Mutational analysis of a minibinder against a sigma-70 region 4 protein

The target was an RNA polymerase sigma-70 region 4 domain-containing protein from Lactobacillaceae.

Target sequence: MMPNLTYRERMTIQLLRNKRAGLQPSTQQAIANKFGLSKMYVSSIVAEKQHGKKSDEWRKKFVAYAGME

Starting binder sequence: EEDMEEFAAFLKAGKKSKGQAERIYKKVLRRFKEFLASGDVSRKTMEEVVTMHAVLLSMVLNGLATEDMVNLFLDIEDVLLKNQ

The predicted pose of the binder on its target:
């Protein structure tokens, strides 16, 4: 049985899987580049340090781009 | 056994060192190879594999993981997903 993982943990794993598979995105910097955001802002959104409708929308877009389901 | 107690202690520790992580990685690698050779998928054995996955995840999230540790982590995760 797999443990329940946070959004940050799931994103970390997915980026590592993408890197091993030779797929993009493989880093949070690649996510930042895709959406025209700073790396620091992406990091804070992934760590769930940002709250509200806008950050919730960003997290959904990051999920879709990274290939998380 | 003593390895599972060491893994649990690593997960609880407030500070984790690269040397400790490397030592635990070698133990996880050995046990994972034995697991693959055994074919044992009993509940007890699978709980041990889950613990092994958790310690490697902790290394990844705490910035302690080498490329080898990441690869082992992903291999163990693949096995866990297959045996769901």
């Amino acid at each position: 049985m797999m443990p329940n993982l946070t959004y940050r943990e799931r994103m970390t794993i997915q980026l590592l899987r993408n890197k091993r598979a030779g797929l993009q995105p493989s880093t949070q910097q690649a996510i930042a580049n895709k959406f025209g955001l700073s790396k620091m802002y992406v990091s804070s959104i992934v760590a769930e340090k940002q709250h509200g409708k806008k950050s919730d929308e960003w997290r959904k877009k990051f999920v879709a781009y990274a290939g998380m389901e | 056994e003593e390895d599972m107690e060491e893994f649990a202690a690593f997960l609880k520790a407030g500070k984790k060192s690269k040397g400790q992580a490397e030592r635990i990685y070698k133990k996880v690698l050995r046990r994972f190879k034995e697991f693959l050779a055994s074919g044992d998928v009993s509940r007890k054995t699978m709980e041990e594999v889950v613990t092994m996955h958790a310690v490697l995840l902790s290394m990844v999230l705490n910035g302690l993981a080498t490329e080898d540790m990441v690869n082992l982590f992903l291999d163990i995760e693949d096995v866990l997903l297959k045996n769901q």

All structures and binding outcomes were predicted from models of the binder with its target, and none was measured.

The first step, L61Q in binder helix 3, was predicted to be severely damaging. The leucine had rested against target E9 and T12, and with glutamine the binder could not be placed reliably, suggesting a need for nonpolar packing here.

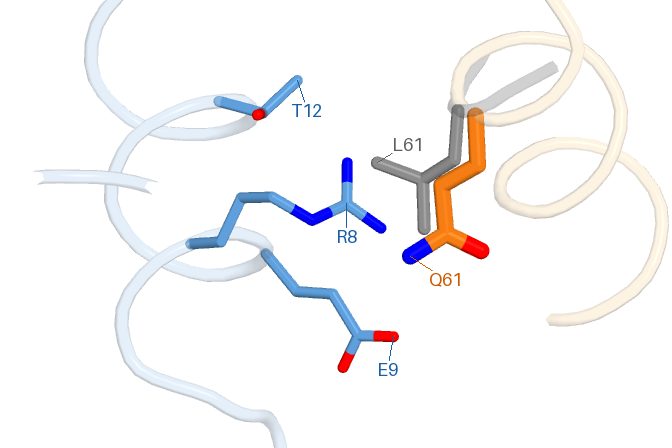
L61Q laid onto the earlier pose, with the old side chain gray, the new one orange, and target R8, E9 and T12 blue. These views use one predicted model apiece and draw its polar contacts as dashes; the discussion ignores those that don't recur across predictions.

N71D, in binder helix 4, left the score essentially unchanged. Where asparagine had only grazed target R20, aspartate formed a salt bridge and a backbone hydrogen bond with it, and binder V50 reached target M1. These additions brought no evident benefit, and the starting design remained the current lead.

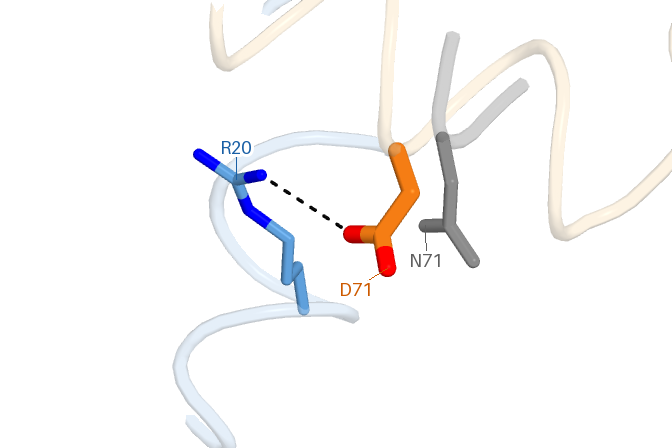
N71D beside target R20.

L61R was inferior by the score. Arginine kept the packing against target E9, added a salt bridge to it and hydrogen-bonded to the backbone of target N4, but left T12. The binder shifted, losing contacts with target I13, R17 and M2 while gaining others with L5, L16 and K19. The new interactions apparently did not repay the loss of leucine.

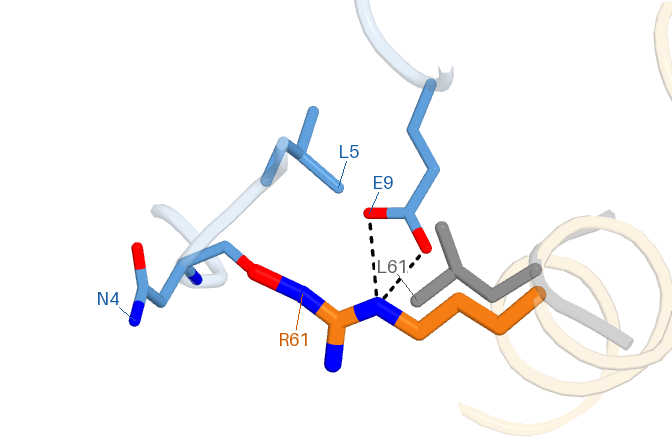
L61R near target N4, L5 and E9, with the old binder laid onto the new pose.

A54R, in helix 3, was predicted to be tolerated, without advantage. Alanine had made no lasting contact, whereas arginine lay against target P3, and binder M46 and V50 met target M1. The mutation was not kept.

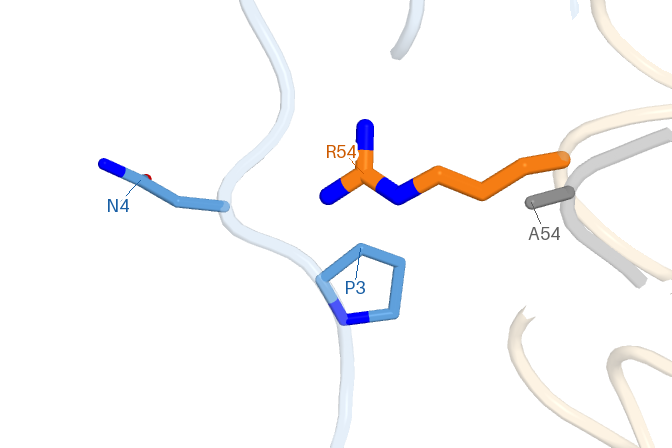
A54R with target P3 and N4.

H53I+D75Q was predicted to diminish binding sharply. Binder H53 had only brushed target M2, while D75 had formed a salt bridge with target R20. No dependable complex emerged. Loss of the charge pair was a plausible cause, but neither mutation was tested alone.

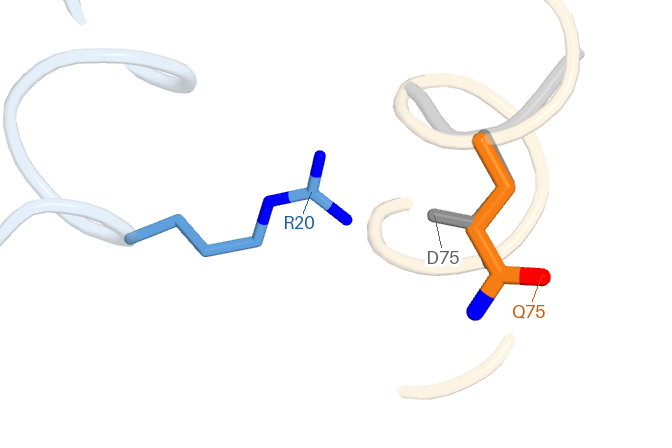
D75Q laid onto the earlier pose, near target R20.

L61D scored far below the current lead. The leucine contacts with target E9 and T12 gave way to an uncertain binding mode. Aspartate removed nonpolar surface, as glutamine had, and its charge may also have been repelled by E9.

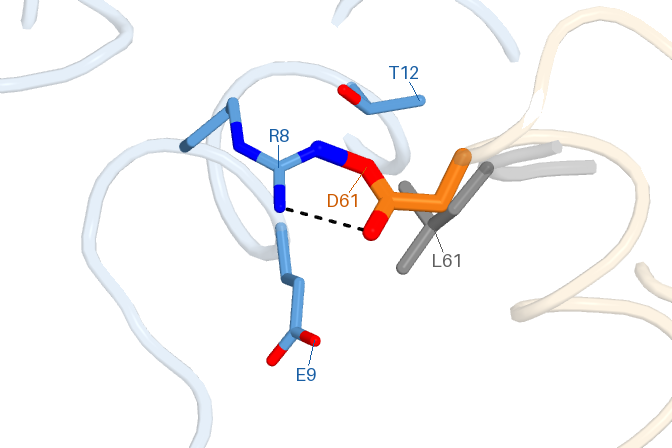
L61D with target R8, E9 and T12.

Q84M, at the binder's C terminus, made no appreciable difference to the score. A glancing contact with target M2 was exchanged for an equally faint one with M1, consistent with a peripheral position.

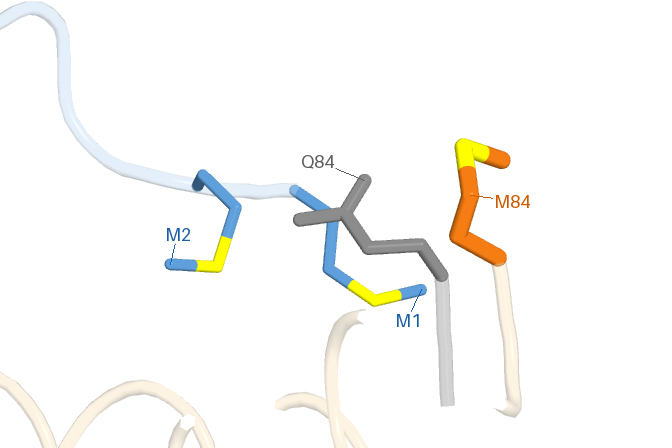
Q84M near target M1 and M2.

F73I+L74R, in helix 4, was predicted to be highly damaging. Binder F73 had packed against target I13, and L74 against target R17 and R20, but the variant had no trustworthy placement. An arginine facing these arginines would probably be repelled, although its effect could not be separated from that of F73I.

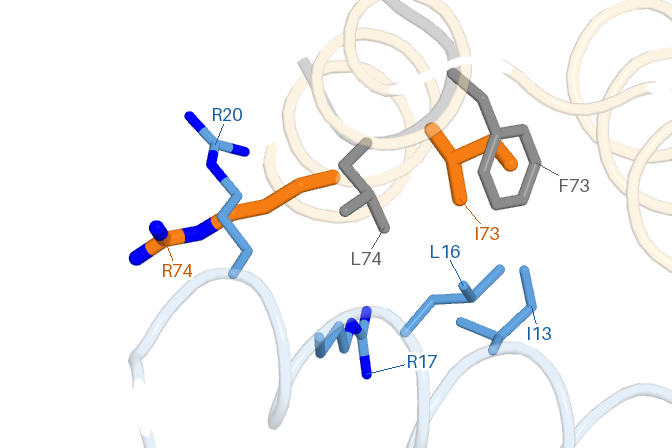
F73I+L74R with target I13, L16, R17 and R20.

D78F was predicted to diminish binding. The helix 4 aspartate had formed salt bridges with target R17 and R20, whereas phenylalanine found no stable partner. Binder L61 also lost target T12, and binder L80 lost target M2.

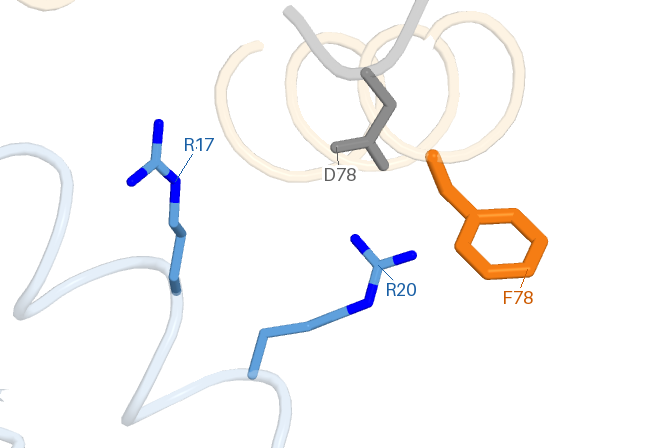
D78F opposite target R17 and R20.

By the score, L74A was greatly inferior to the current lead, still the starting design. Shortening the leucine that had lain against target R17 and R20 left no convincing complex. Because alanine added no charge, the result suggested that packing along the arginine side chains mattered in itself.

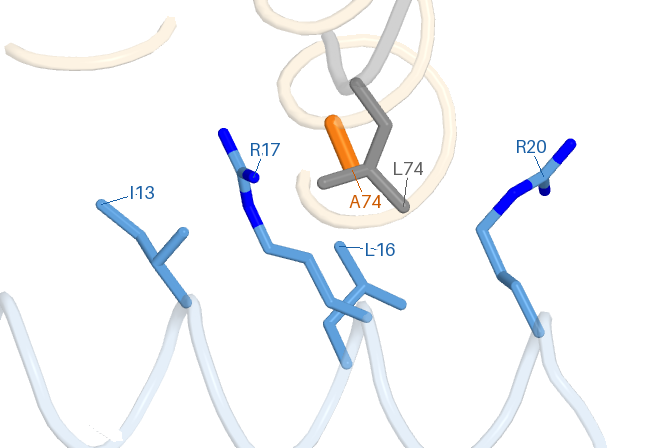
L74A with target I13, L16, R17 and R20.

V70E, in helix 4, was predicted to boost binding strongly. Glutamate preserved valine's contact with target L16 and added a salt bridge to target K19, probably because its methylene groups could pack while its carboxylate reached the lysine. Binder F73 also gained target L16, and binder L61 made a backbone hydrogen bond to target R8. This variant became the current lead.

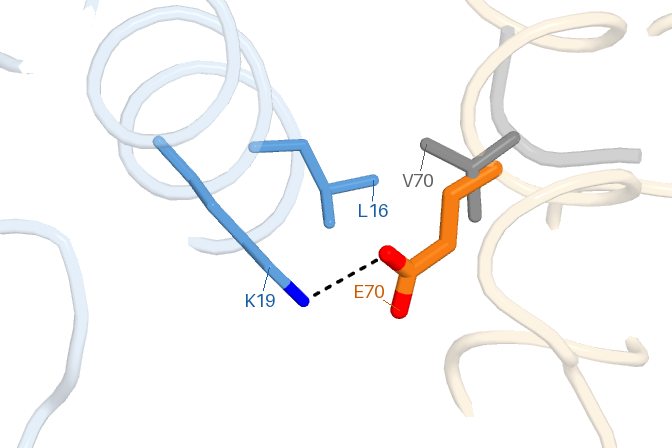
V70E beside target L16 and K19.

D78Y proved inferior to the new lead by the score. Like phenylalanine, tyrosine gave up the salt bridges to target R17 and R20 and made no persistent contact in return. Its hydroxyl was apparently no substitute for the carboxylate.

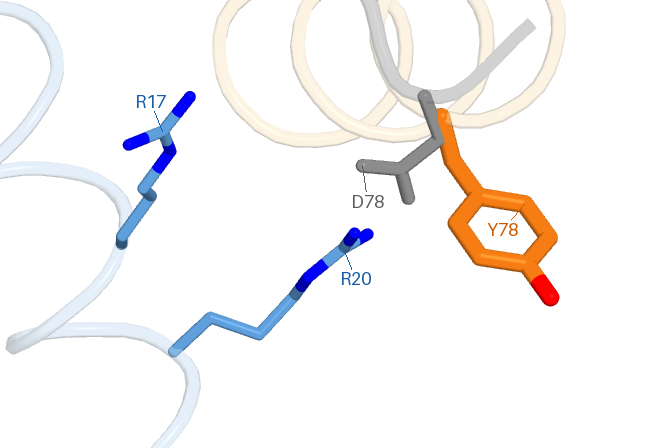
D78Y near target R17 and R20.

For L57Y+D78W, the prediction was a large loss of binding. Binder L57, in helix 3, had packed against target E9 and I13, and D78 had paired with target R17 and R20. The variant could not be positioned with confidence. Tryptophan likely shared the drawback of the other aromatics at 78, and tyrosine may have crowded its site, but their contributions were unresolved.

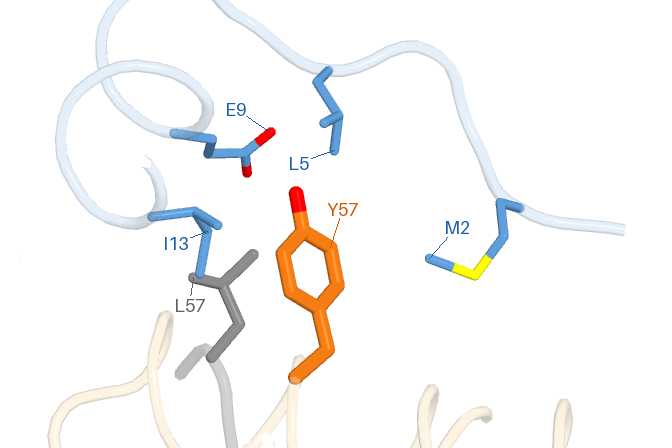
L57Y among target M2, L5, E9 and I13.

F73L was predicted to be advantageous and joined V70E in the current lead. The smaller leucine only skimmed target I13 and L16, where phenylalanine had packed. Elsewhere, binder H53 met target L5, binder Q84 met target M2, and the backbones of binder N83 and target M1 formed a hydrogen bond. The hydrogen bond to target R8 and the salt bridge from binder E77 to target R17 disappeared. The local contacts did not explain the gain, which may have reflected a closer fit along the target's N terminus.

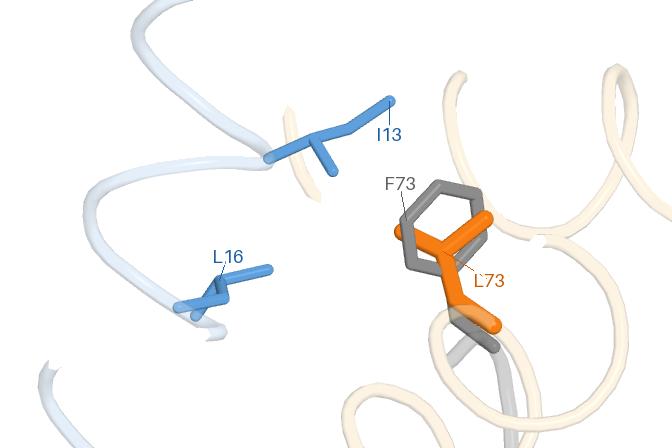
F73L with target I13 and L16.

D78N+L81A was predicted to be tolerated, scoring level with the current lead, and was not adopted. Asparagine replaced the salt bridges to target R17 and R20 with a hydrogen bond to R17, and alanine retained little of leucine's contact with target M2. Binder R43 reached target M1 and binder E77 regained its salt bridge to R17, possibly offsetting these losses.

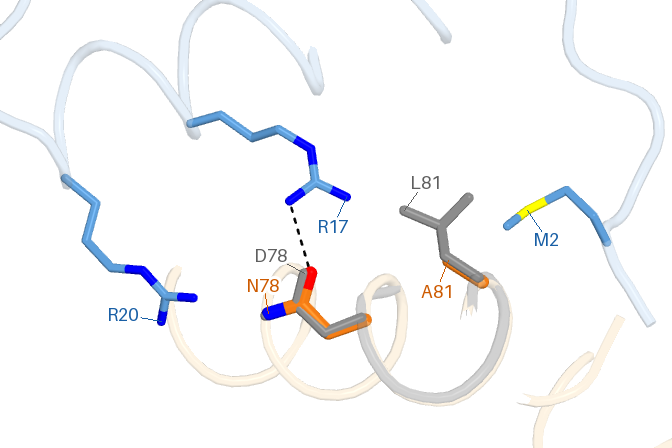
D78N+L81A with target M2, R17 and R20.

L57T+E77K was inferior by the score. Threonine kept leucine's contact with target E9 but lost I13, lysine lay against target I13 as glutamate had, and binder H53 gained target P3. Either reduced packing at 57 or a positive charge near target R17 could have been responsible.

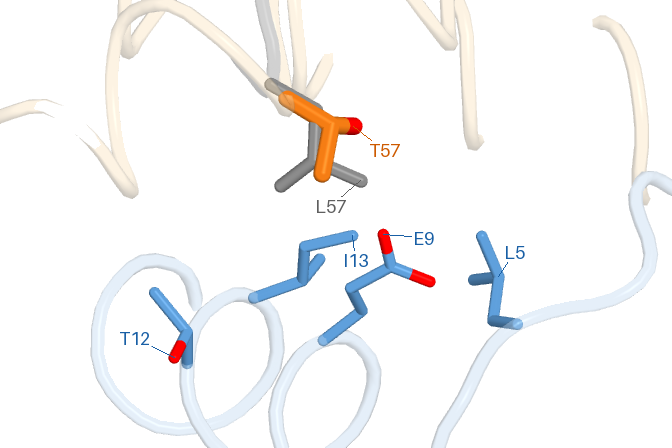
L57T among target L5, E9, T12 and I13.

E1S+E77H was superior by the score, and both mutations were kept. Binder position 1 had no lasting target contact before or after. Histidine at 77 maintained the packing against target I13 and extended it to M2, while binder Q84 lost its contact with M2. Location made E77H the likelier contributor, although no step isolated it.

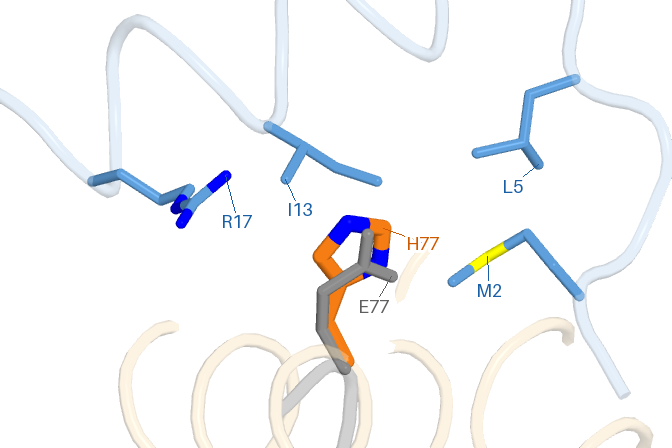
E77H with target M2, L5, I13 and R17.

The best design overall carried E1S+V70E+F73L+E77H. It was far superior to the start by the score, and its interface was modeled with confidence.

Final binder sequence: SEDMEEFAAFLKAGKKSKGQAERIYKKVLRRFKEFLASGDVSRKTMEEVVTMHAVLLSMVLNGLATEDMENLLLDIHDVLLKNQ

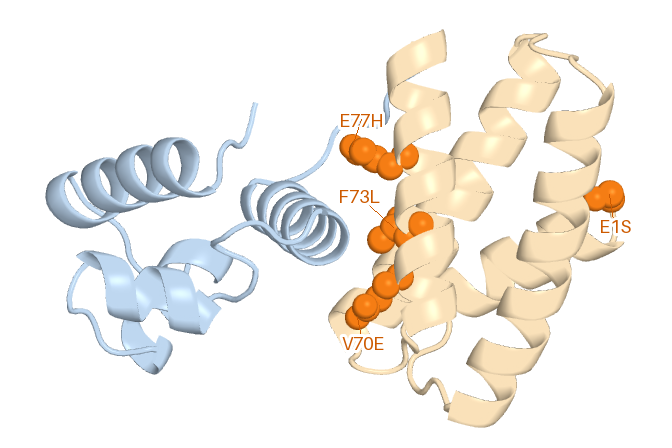
The final complex, with the target pale blue, the binder pale orange and the side chains that differ from the start as orange spheres.

Overall, the predictions favored a binder whose helices 3 and 4 offered a nonpolar surface bordered by acidic residues. Binder L57, V60, L61 and L74 covered target E9, T12, I13, L16, R17 and R20, with the clearest evidence for leucine at 61 and 74. Glutamate at 70, paired with target K19, gave the largest improvement, while binder D75 and D78 engaged target R20. Position 78 seemed to need a small polar side chain, since asparagine was tolerated alongside L81A. Leucine was preferred to phenylalanine at 73, and histidine at 77 was favored together with E1S. Binder E47, V50, H53, L80, L81 and N83 lined the target's N-terminal loop.

The predictions argued against polar or charged residues at 61, truncation at 74 and aromatics at 78. Arginine at 74, glutamine at 75, lysine at 77 and tyrosine or threonine at 57 were also suspect, though tested only in pairs. Added contacts at 54 and 71 did not by themselves improve predicted binding.